# Reshaping a minibinder against a fungal DUF7587 protein

The starting design is a 63-residue, three-helix minibinder set against a DUF7587 domain-containing protein from Pyrenophora tritici-repentis.

Target: MSISLKENRHETLTAAQKETLEELRETSVPRYLFRGWHYGSGGGPKETINSTEEIIPHGSMNDREGHDFYELQESELKSMLECHYDGKTDIPSEISSWAASLMMIIFFAKRQQNLGYKGVHIALIDTHQLANDVLVWHAPHLNQEFEGCIHEYFAHGPIRGPGYKAVPYDLLEERGVE

Starting design: FFFFLSKEEFKEPGKKMNKDKMKEVARKFIRIIAADLDGDDDETIEEFEAYLEGDEEFLELLE

Backbone model:
């Protein structure tokens, strides 16, 4: 149950598509979502912001002209989501990725720390406390090609304020030293 | 993509994380977050604890 985004339609989403997405967003997103980040995530602090106060995707940084989600043409939305999903930077993503499983995020955070990344954090959003202009969907609902991404949620736009929290991983697990 | 894992990816050779340790980390995270959400709100703590109980099915994939 998803919309099918067309790469050749250069108009904004239809009223029917918007109605479907709004229903899916309201019925299918868990209250709490989690994310792991480190100081180098998203290409580093000049490309994105990952901090204890806010998460700002590349396409939403101040020197970019981010959009209201529904101002994007269908073709632009499809391309942005595909670039985000594939890790490509051709189109600056206005999306951040979140997971419904805290245990999955802990697993990846530990893996990142073992690989030597600095500043590993575990973050949470409470979707009930996010600003109204931050829109969150289950990734499979945004495009048919994401059907296999059952654990991933996409949030559009900058995330800040009381619904966002982050904790350094080092506070959660201390290394023993002799 | 960076958070997408299949059951087979959790069975890959390499680093396995102790389930009890993961639960300990998760509980500490929740207590820090709950304290920041207007102190020790019992309803908020109960919501997170129920969330973790459901999440433990994920850990069974590490078997």
């Amino acid at each position: 149950m998803s919309i099918s985004l067309k790469e050749n339609r250069h108009e904004t989403l239809t009223a029917a598509q918007k109605e479907t997405l709004e229903e899916l967003r309201e019925t299918s997103v868990p209250r709490y979502l989690f994310r792991g980040w480190h100081y180098g995530s998203g290409g580093g602090p000049k490309e994105t912001i990952n901090s204890t106060e806010e998460i700002i995707p590349h396409g939403s940084m101040n020197d970019r002209e981010g959009h209201d989600f529904y101002e994007l043409q269908e073709s632009e939305l499809k391309s942005m989501l595909e670039c985000h999903y594939d890790g490509k930077t051709d189109i600056p993503s206005e999306i951040s990725s979140w997971a419904a499983s805290l245990m999955m995020i802990i697993f990846f955070a530990k893996r990142q720390q073992n690989l030597g990344y600095k500043g590993v954090h575990i973050a949470l959003i409470d979707t009930h406390q996010l600003a109204n202009d931050v829109l969150v969907w289950h990734a499979p609902h945004l495009n048919q090609e994401f059907e296999g991404c059952i654990h991933e949620y996409f949030a559009h736009g900058p995330i800040r304020g009381p619904g966002y929290k982050a904790v350094p991983y080092d506070l959660l697990e201390e290394r023993g030293v002799e | 993509f960076f958070f997408f894992l299949s059951k087979e990816e959790f069975k890959e050779p390499g680093k396995k994380m102790n389930k009890d340790k993961m639960k300990e980390v998760a509980r500490k995270f929740i207590r820090i977050i709950a304290a920041d959400l207007d102190g020790d709100d019992d309803e908020t703590i109960e919501e997170f604890e129920a969330y973790l109980e459901g999440d433990e099915e994920f850990l069974e994939l590490l078997e």

The binder's N-terminal loop and helix 1 reach target Phe107. Helix 2 lays Phe29 into a hydrophobic patch that includes target Phe34, Leu102, Ile122 and Val167, while helix 3 runs past target Tyr32 and Met103. All structures and binding effects here are computed, and none has been tested experimentally. Each trial modifies the working design, meaning the best so far.

## Trial 1: L5Y/F29M/E47K/F58Q

In silico, the affinity of L5Y/F29M/E47K/F58Q declines, so the start remains the working design. Binder Met29 loses target Phe34 and Leu124, Tyr5 leaves target Phe107 and Phe108, and Gln58 leaves target Met103 and Met104. Binder Lys47 also gives up a salt bridge to target Arg31. Lost hydrophobic packing is a plausible cause, though no change is isolated.

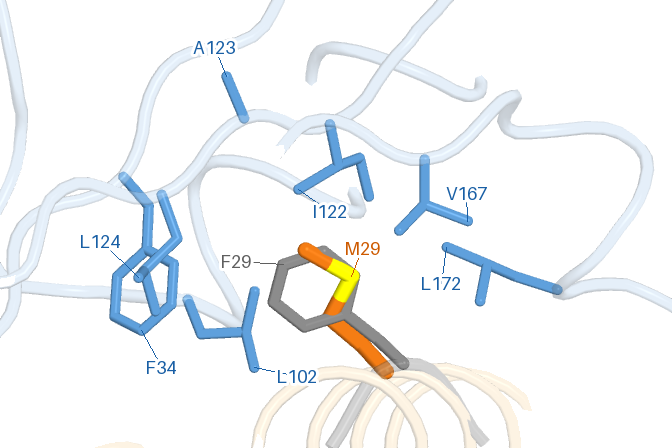
F29M beside target Phe34, Leu102, Ile122 and Leu124, with the old side chain gray, the new one orange and target residues blue. Each close-up shows one of several predicted models, with close polar atoms joined by dashes; the text goes by what most predictions agree on, which may be fewer bonds.

## Trial 2: A26H/I32S/F48Y/Y51V

A26H/I32S/F48Y/Y51V is expected to weaken the complex greatly and is dropped. No reliable pose emerges, so we can only reason from the old contacts. Binder Val51 cannot make tyrosine's side-chain hydrogen bonds to the target backbone, and histidine may crowd the spot where binder Ala26 meets target Leu102 and Met103.

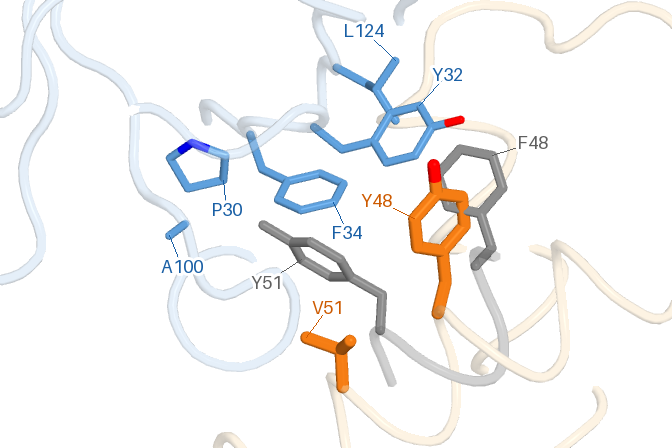
Y51V and F48Y, laid onto the earlier pose, near target Pro30, Tyr32, Phe34, Ala100 and Leu124.

## Trial 3: K7F/I33V/F48L

With K7F/I33V/F48L, the prediction is much better binding, and this becomes the working design. Binder Leu48 keeps target Tyr32 and Leu124 and adds Phe34, perhaps fitting more easily than a rigid ring. Binder Val33 still meets target Lys165, while binder Phe7 has no consistent partner. These modest shifts don't fully explain so large a gain.

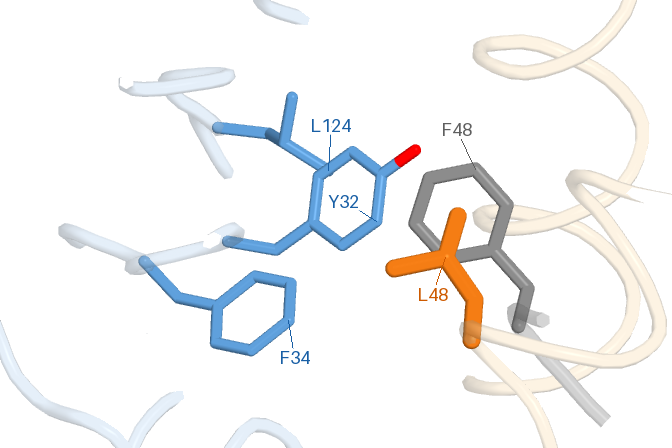
F48L among target Tyr32, Phe34 and Leu124.

## Trial 4: F1S/F3Q/P13L/G14V

Introduced together, F1S/F3Q/P13L/G14V improve predicted binding and are kept. Two idle helix 1 positions join the interface: Leu13 rests on target Phe107, Phe108 and Arg111, and binder Val14 on target Phe107. Replacing proline and glycine may also steady the helix. Binder Gln3 trades its old packing for a hydrogen bond to the backbone of target Tyr85, and binder Ser1 releases target Gly87.

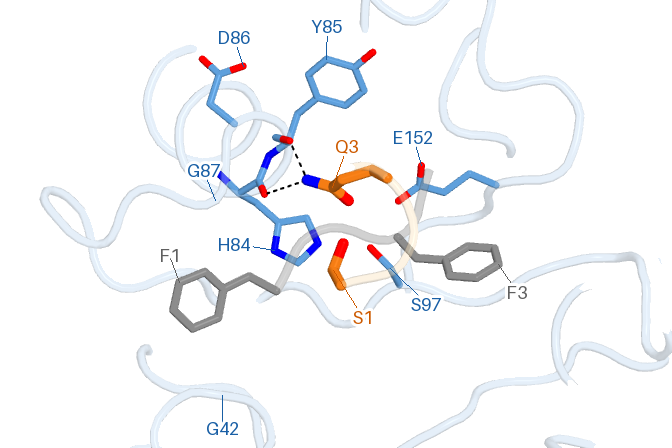
F3Q and F1S near target His84, Tyr85, Gly87 and Glu152.

## Trial 5: K23F/D38P

Modeled binding with K23F/D38P improves, and both changes carry forward. Binder Phe23 covers target Met103, which lysine only grazed. In the binder loop, Pro38 exchanges a backbone hydrogen bond to target Gln129 for packing against Gln129 and Pro162. Either added nonpolar surface could be responsible.

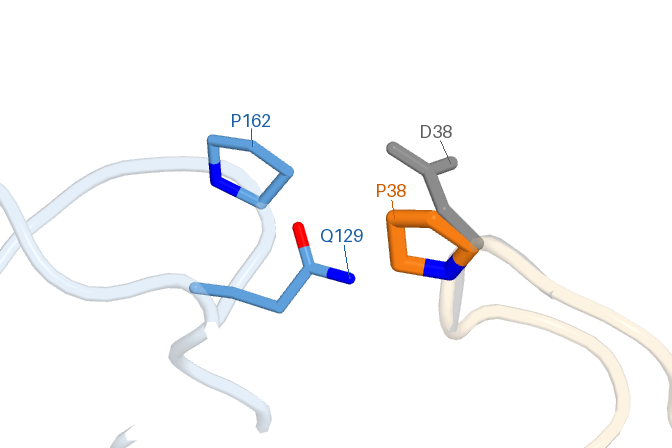
D38P beside target Gln129 and Pro162.

## Trial 6: F10Y/M17Y/D36L

The computed affinity of F10Y/M17Y/D36L rises, making it the working design. Each position keeps its packing and gains a hydrogen bond: binder Tyr10 to the backbone of target Met104, Tyr17 to target Asn114, and Leu36, through its backbone, to target Lys165. Tyrosine seems suited to the surface around target Phe107, where a ring can pack while its hydroxyl finds a polar partner.

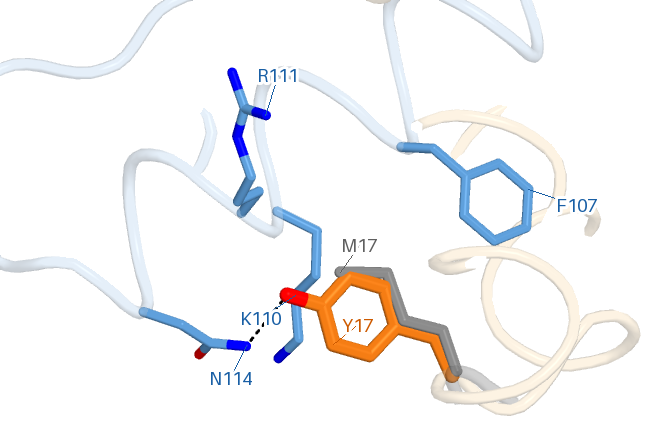
M17Y against target Phe107, Lys110, Arg111 and Asn114.

## Trial 7: L36Q/L48G

L36Q/L48G is expected to leave the complex about as strong and is not adopted. Binder Gln36 stays against target Lys165 without the backbone hydrogen bond, and Gly48 abandons target Tyr32, Phe34 and Leu124. The contacts don't explain this tolerance, which cautions against crediting Leu48's packing for the gain in trial 3.

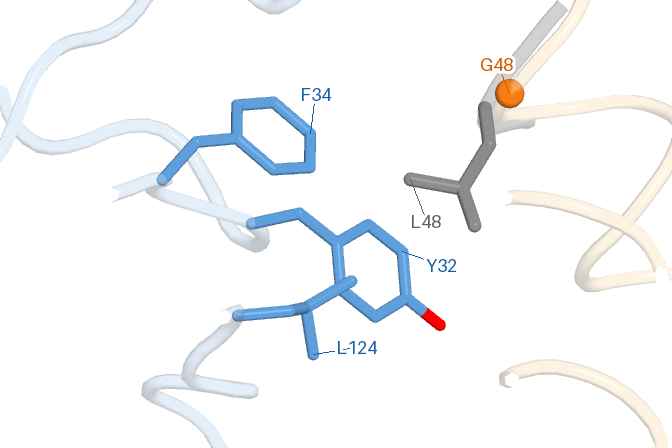
L48G near target Tyr32, Phe34 and Leu124.

## Trial 8: Y17M/L52P

For Y17M/L52P, the prediction is much worse binding, so the working design stands. Binder Met17 keeps its packing but loses the bond to target Asn114. Binder Pro52 only skims target Leu102 and Met103, which leucine covered, and, lacking a backbone NH, it may disrupt helix 3.

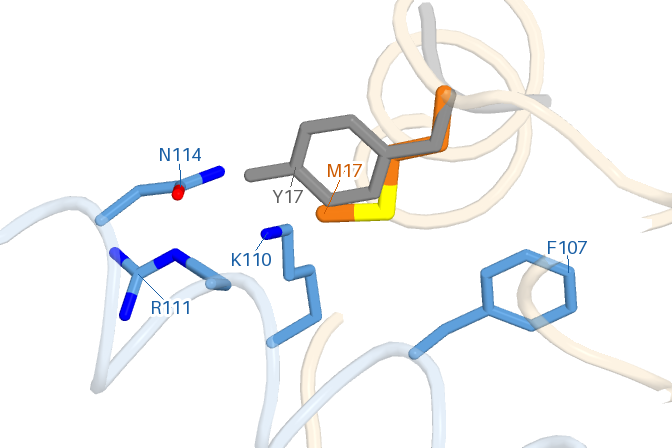
Y17M against target Phe107, Lys110, Arg111 and Asn114.

## Trial 9: K21R/L48I/F58I

In this binder, K21R/L48I/F58I has little effect on predicted binding and is set aside. Binder Arg21 gains a salt bridge to target Glu173 and hydrogen bonds to the nearby backbone, but approaches target Lys110, whose positive charge may offset them. Binder Ile48 loses target Leu124, and position 58 remains peripheral.

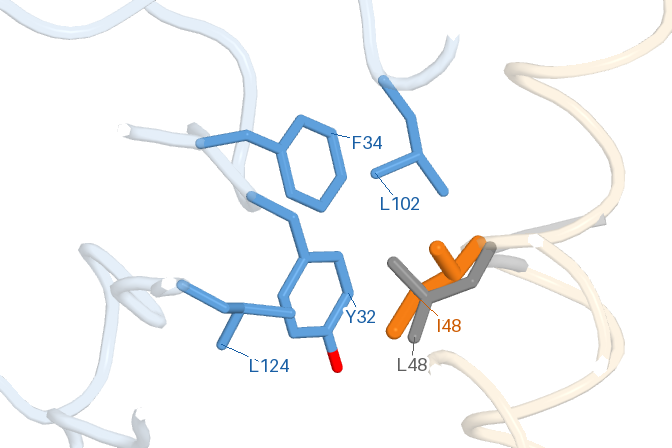
L48I among target Tyr32, Phe34, Leu102 and Leu124.

## Trial 10: Q3Y/F4Y/L13V/L52F

Modeled binding with Q3Y/F4Y/L13V/L52F worsens sharply, and none is kept. Binder Tyr3 loses the bond to the backbone of target His84, and Tyr4 shifts away from target Arg35, Gly36, Trp98 and Phe108. Binder Val13 no longer reaches target Arg111, and Phe52 loses target Leu102. Apparently, similar chemistry is not enough when shape changes.

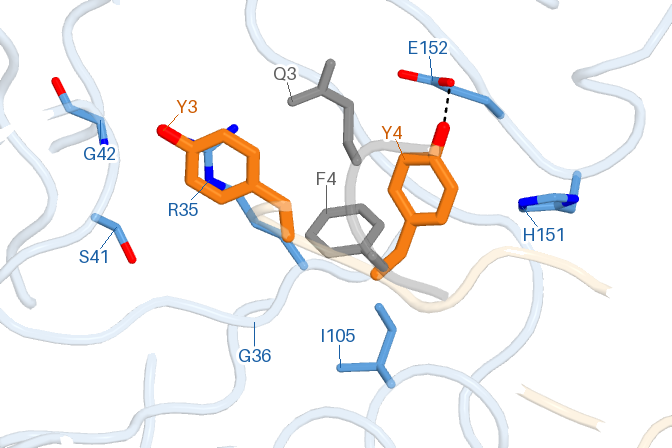
F4Y and Q3Y near target Arg35, Gly36, Ile105 and His151.

## Trial 11: F23Y/F29L/L36S

In silico, F23Y/F29L/L36S is on par with the working design, which stays. Binder Leu29 touches less of the patch but holds target Ile122, Val167 and Leu172, while binder Val33 picks up target Leu124, possibly compensating. Binder Tyr23 still covers target Met103, and Ser36 hydrogen-bonds to target Lys165.

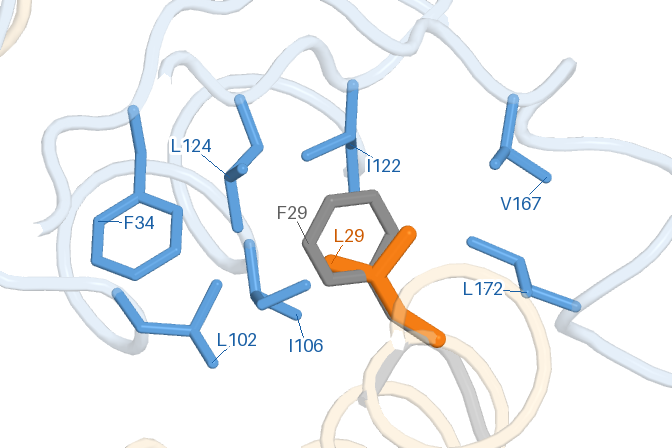
F29L among target Phe34, Leu102, Ile122, Val167 and Leu172.

## Trial 12: F7H/K19E/V25I/L48D

F7H/K19E/V25I/L48D is expected to weaken the complex severely and is discarded. In the working design, binder Phe7 has settled against target Met104, Ile150 and His151, and histidine loses that seat. Binder Ile25 keeps valine's partners, and position 19 had little to lose. Binder Asp48 disengages, and the neighboring salt bridge to target Arg31 goes. Glycine at 48 had similar losses harmlessly, so any penalty there more likely comes from charge beside a hydrophobic surface.

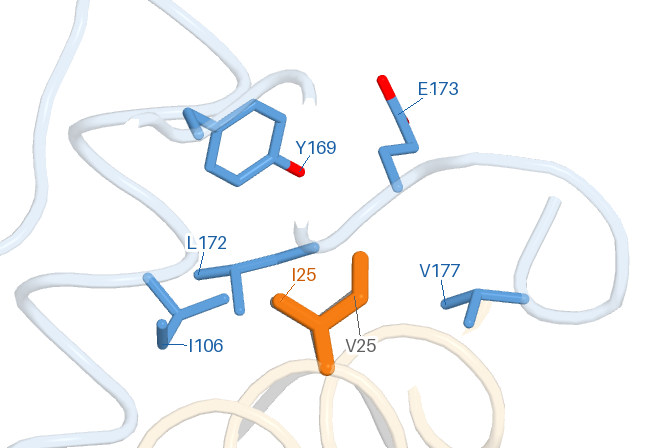
V25I beside target Ile106, Tyr169, Leu172 and Glu173.

## Trial 13: K28R/E47R

With K28R/E47R, predicted binding is about the same, and neither change is retained. Binder Arg28 reproduces lysine's contacts with target Leu171 and Leu172. Binder Arg47 still leans on target Tyr32 but now faces target Arg31 with a like charge, suggesting that the salt bridge contributes little.

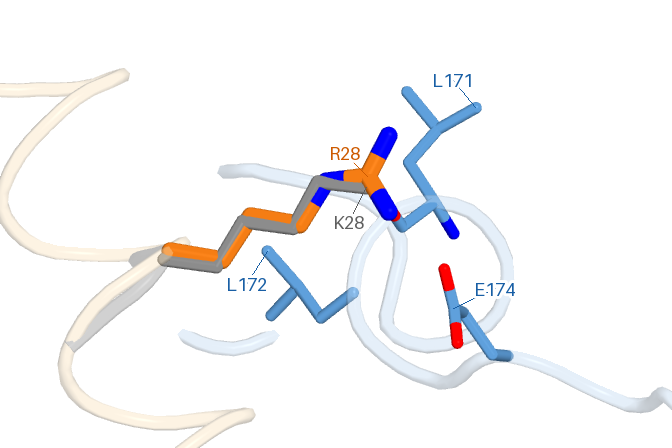
K28R near target Leu171, Leu172 and Glu174.

## Trial 14: F29K/Y51E

Introducing F29K/Y51E badly impairs predicted binding, and the pair is rejected. The variant cannot be placed with confidence. Binder Lys29 would bring charge into the hydrophobic patch, and Glu51 removes the ring lying on target Pro30, Tyr32 and Phe34. Either could be costly, since burying a charge means stripping away its water.

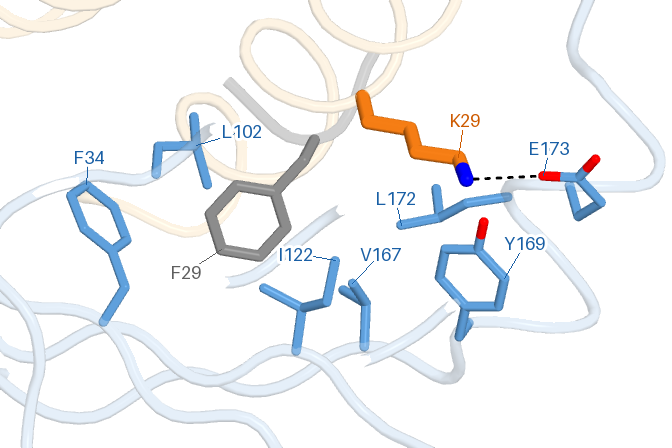
F29K with target Phe34, Leu102, Ile122, Val167 and Leu172.

## Trial 15: F4M/M22A/E47K

Modeled binding with F4M/M22A/E47K holds, leaving the working design in place. Binder Met4 covers less than phenylalanine but retains target Trp98 and Ala99, so a flexible hydrophobe may suffice. Binder Ala22 keeps only target Phe107, and charge reversal opposite target Arg31 is again tolerated.

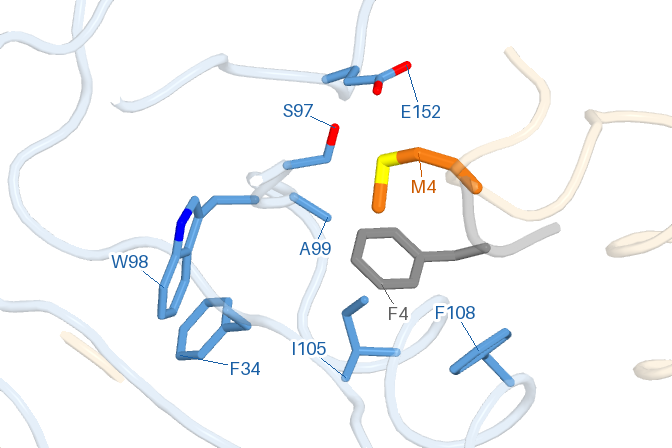
F4M near target Trp98, Ala99, Phe108 and Glu152.

## Trial 16: F4K/L52F

The computed affinity of F4K/L52F falls steeply, and it is dropped. Binder Lys4 leaves the largely nonpolar site around target Trp98 for target Tyr85, and binder Phe52 again loses target Leu102. Because trial 10 also contains L52F, neither decline can be pinned on position 4.

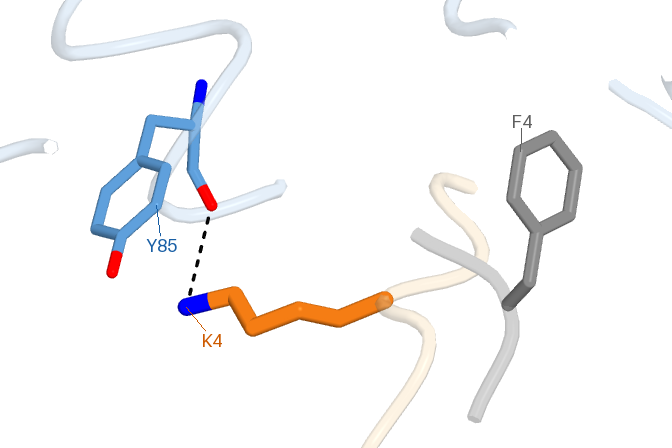
F4K beside target Tyr85, with the old binder laid onto the new pose.

## What this target wants

The best design is the one from trial 6, which accumulates the changes of trials 3 through 6 and is predicted to bind far better than the start.

Final design: SFQFLSFEEYKELVKKYNKDKMFEVARKFIRIVAALLPGDDDETIEELEAYLEGDEEFLELLE

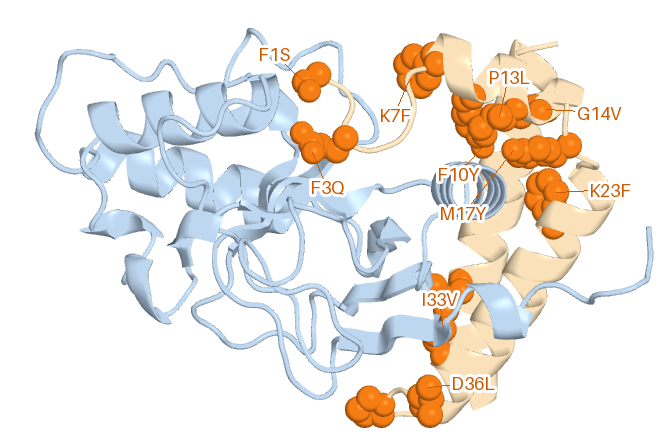
The final complex, with the target pale blue, the binder pale orange and side chains that differ from the start as orange spheres.

The predictions favor broad hydrophobic coverage of the target helix from Leu102 to Arg111. On the binder, that means aromatics at 7 and 23, aliphatic residues at 13 and 14, and hydrogen-bonding tyrosines at 10 and 17, although these all arrived alongside other changes. They also favor phenylalanine or leucine at binder position 29, phenylalanine or methionine at 4, and keeping Leu5, small Ala26, Tyr51 and Leu52. Binder Asp55 hydrogen-bonds to the start of that target helix but is never varied.

Binder positions 36 and 47 look permissive, and 48 accepts leucine, isoleucine or even glycine. The changes to avoid, each seen only in combination, are charges at 4, 29, 48 or 51, proline or phenylalanine at 52, and loss of the tyrosine ring at 51.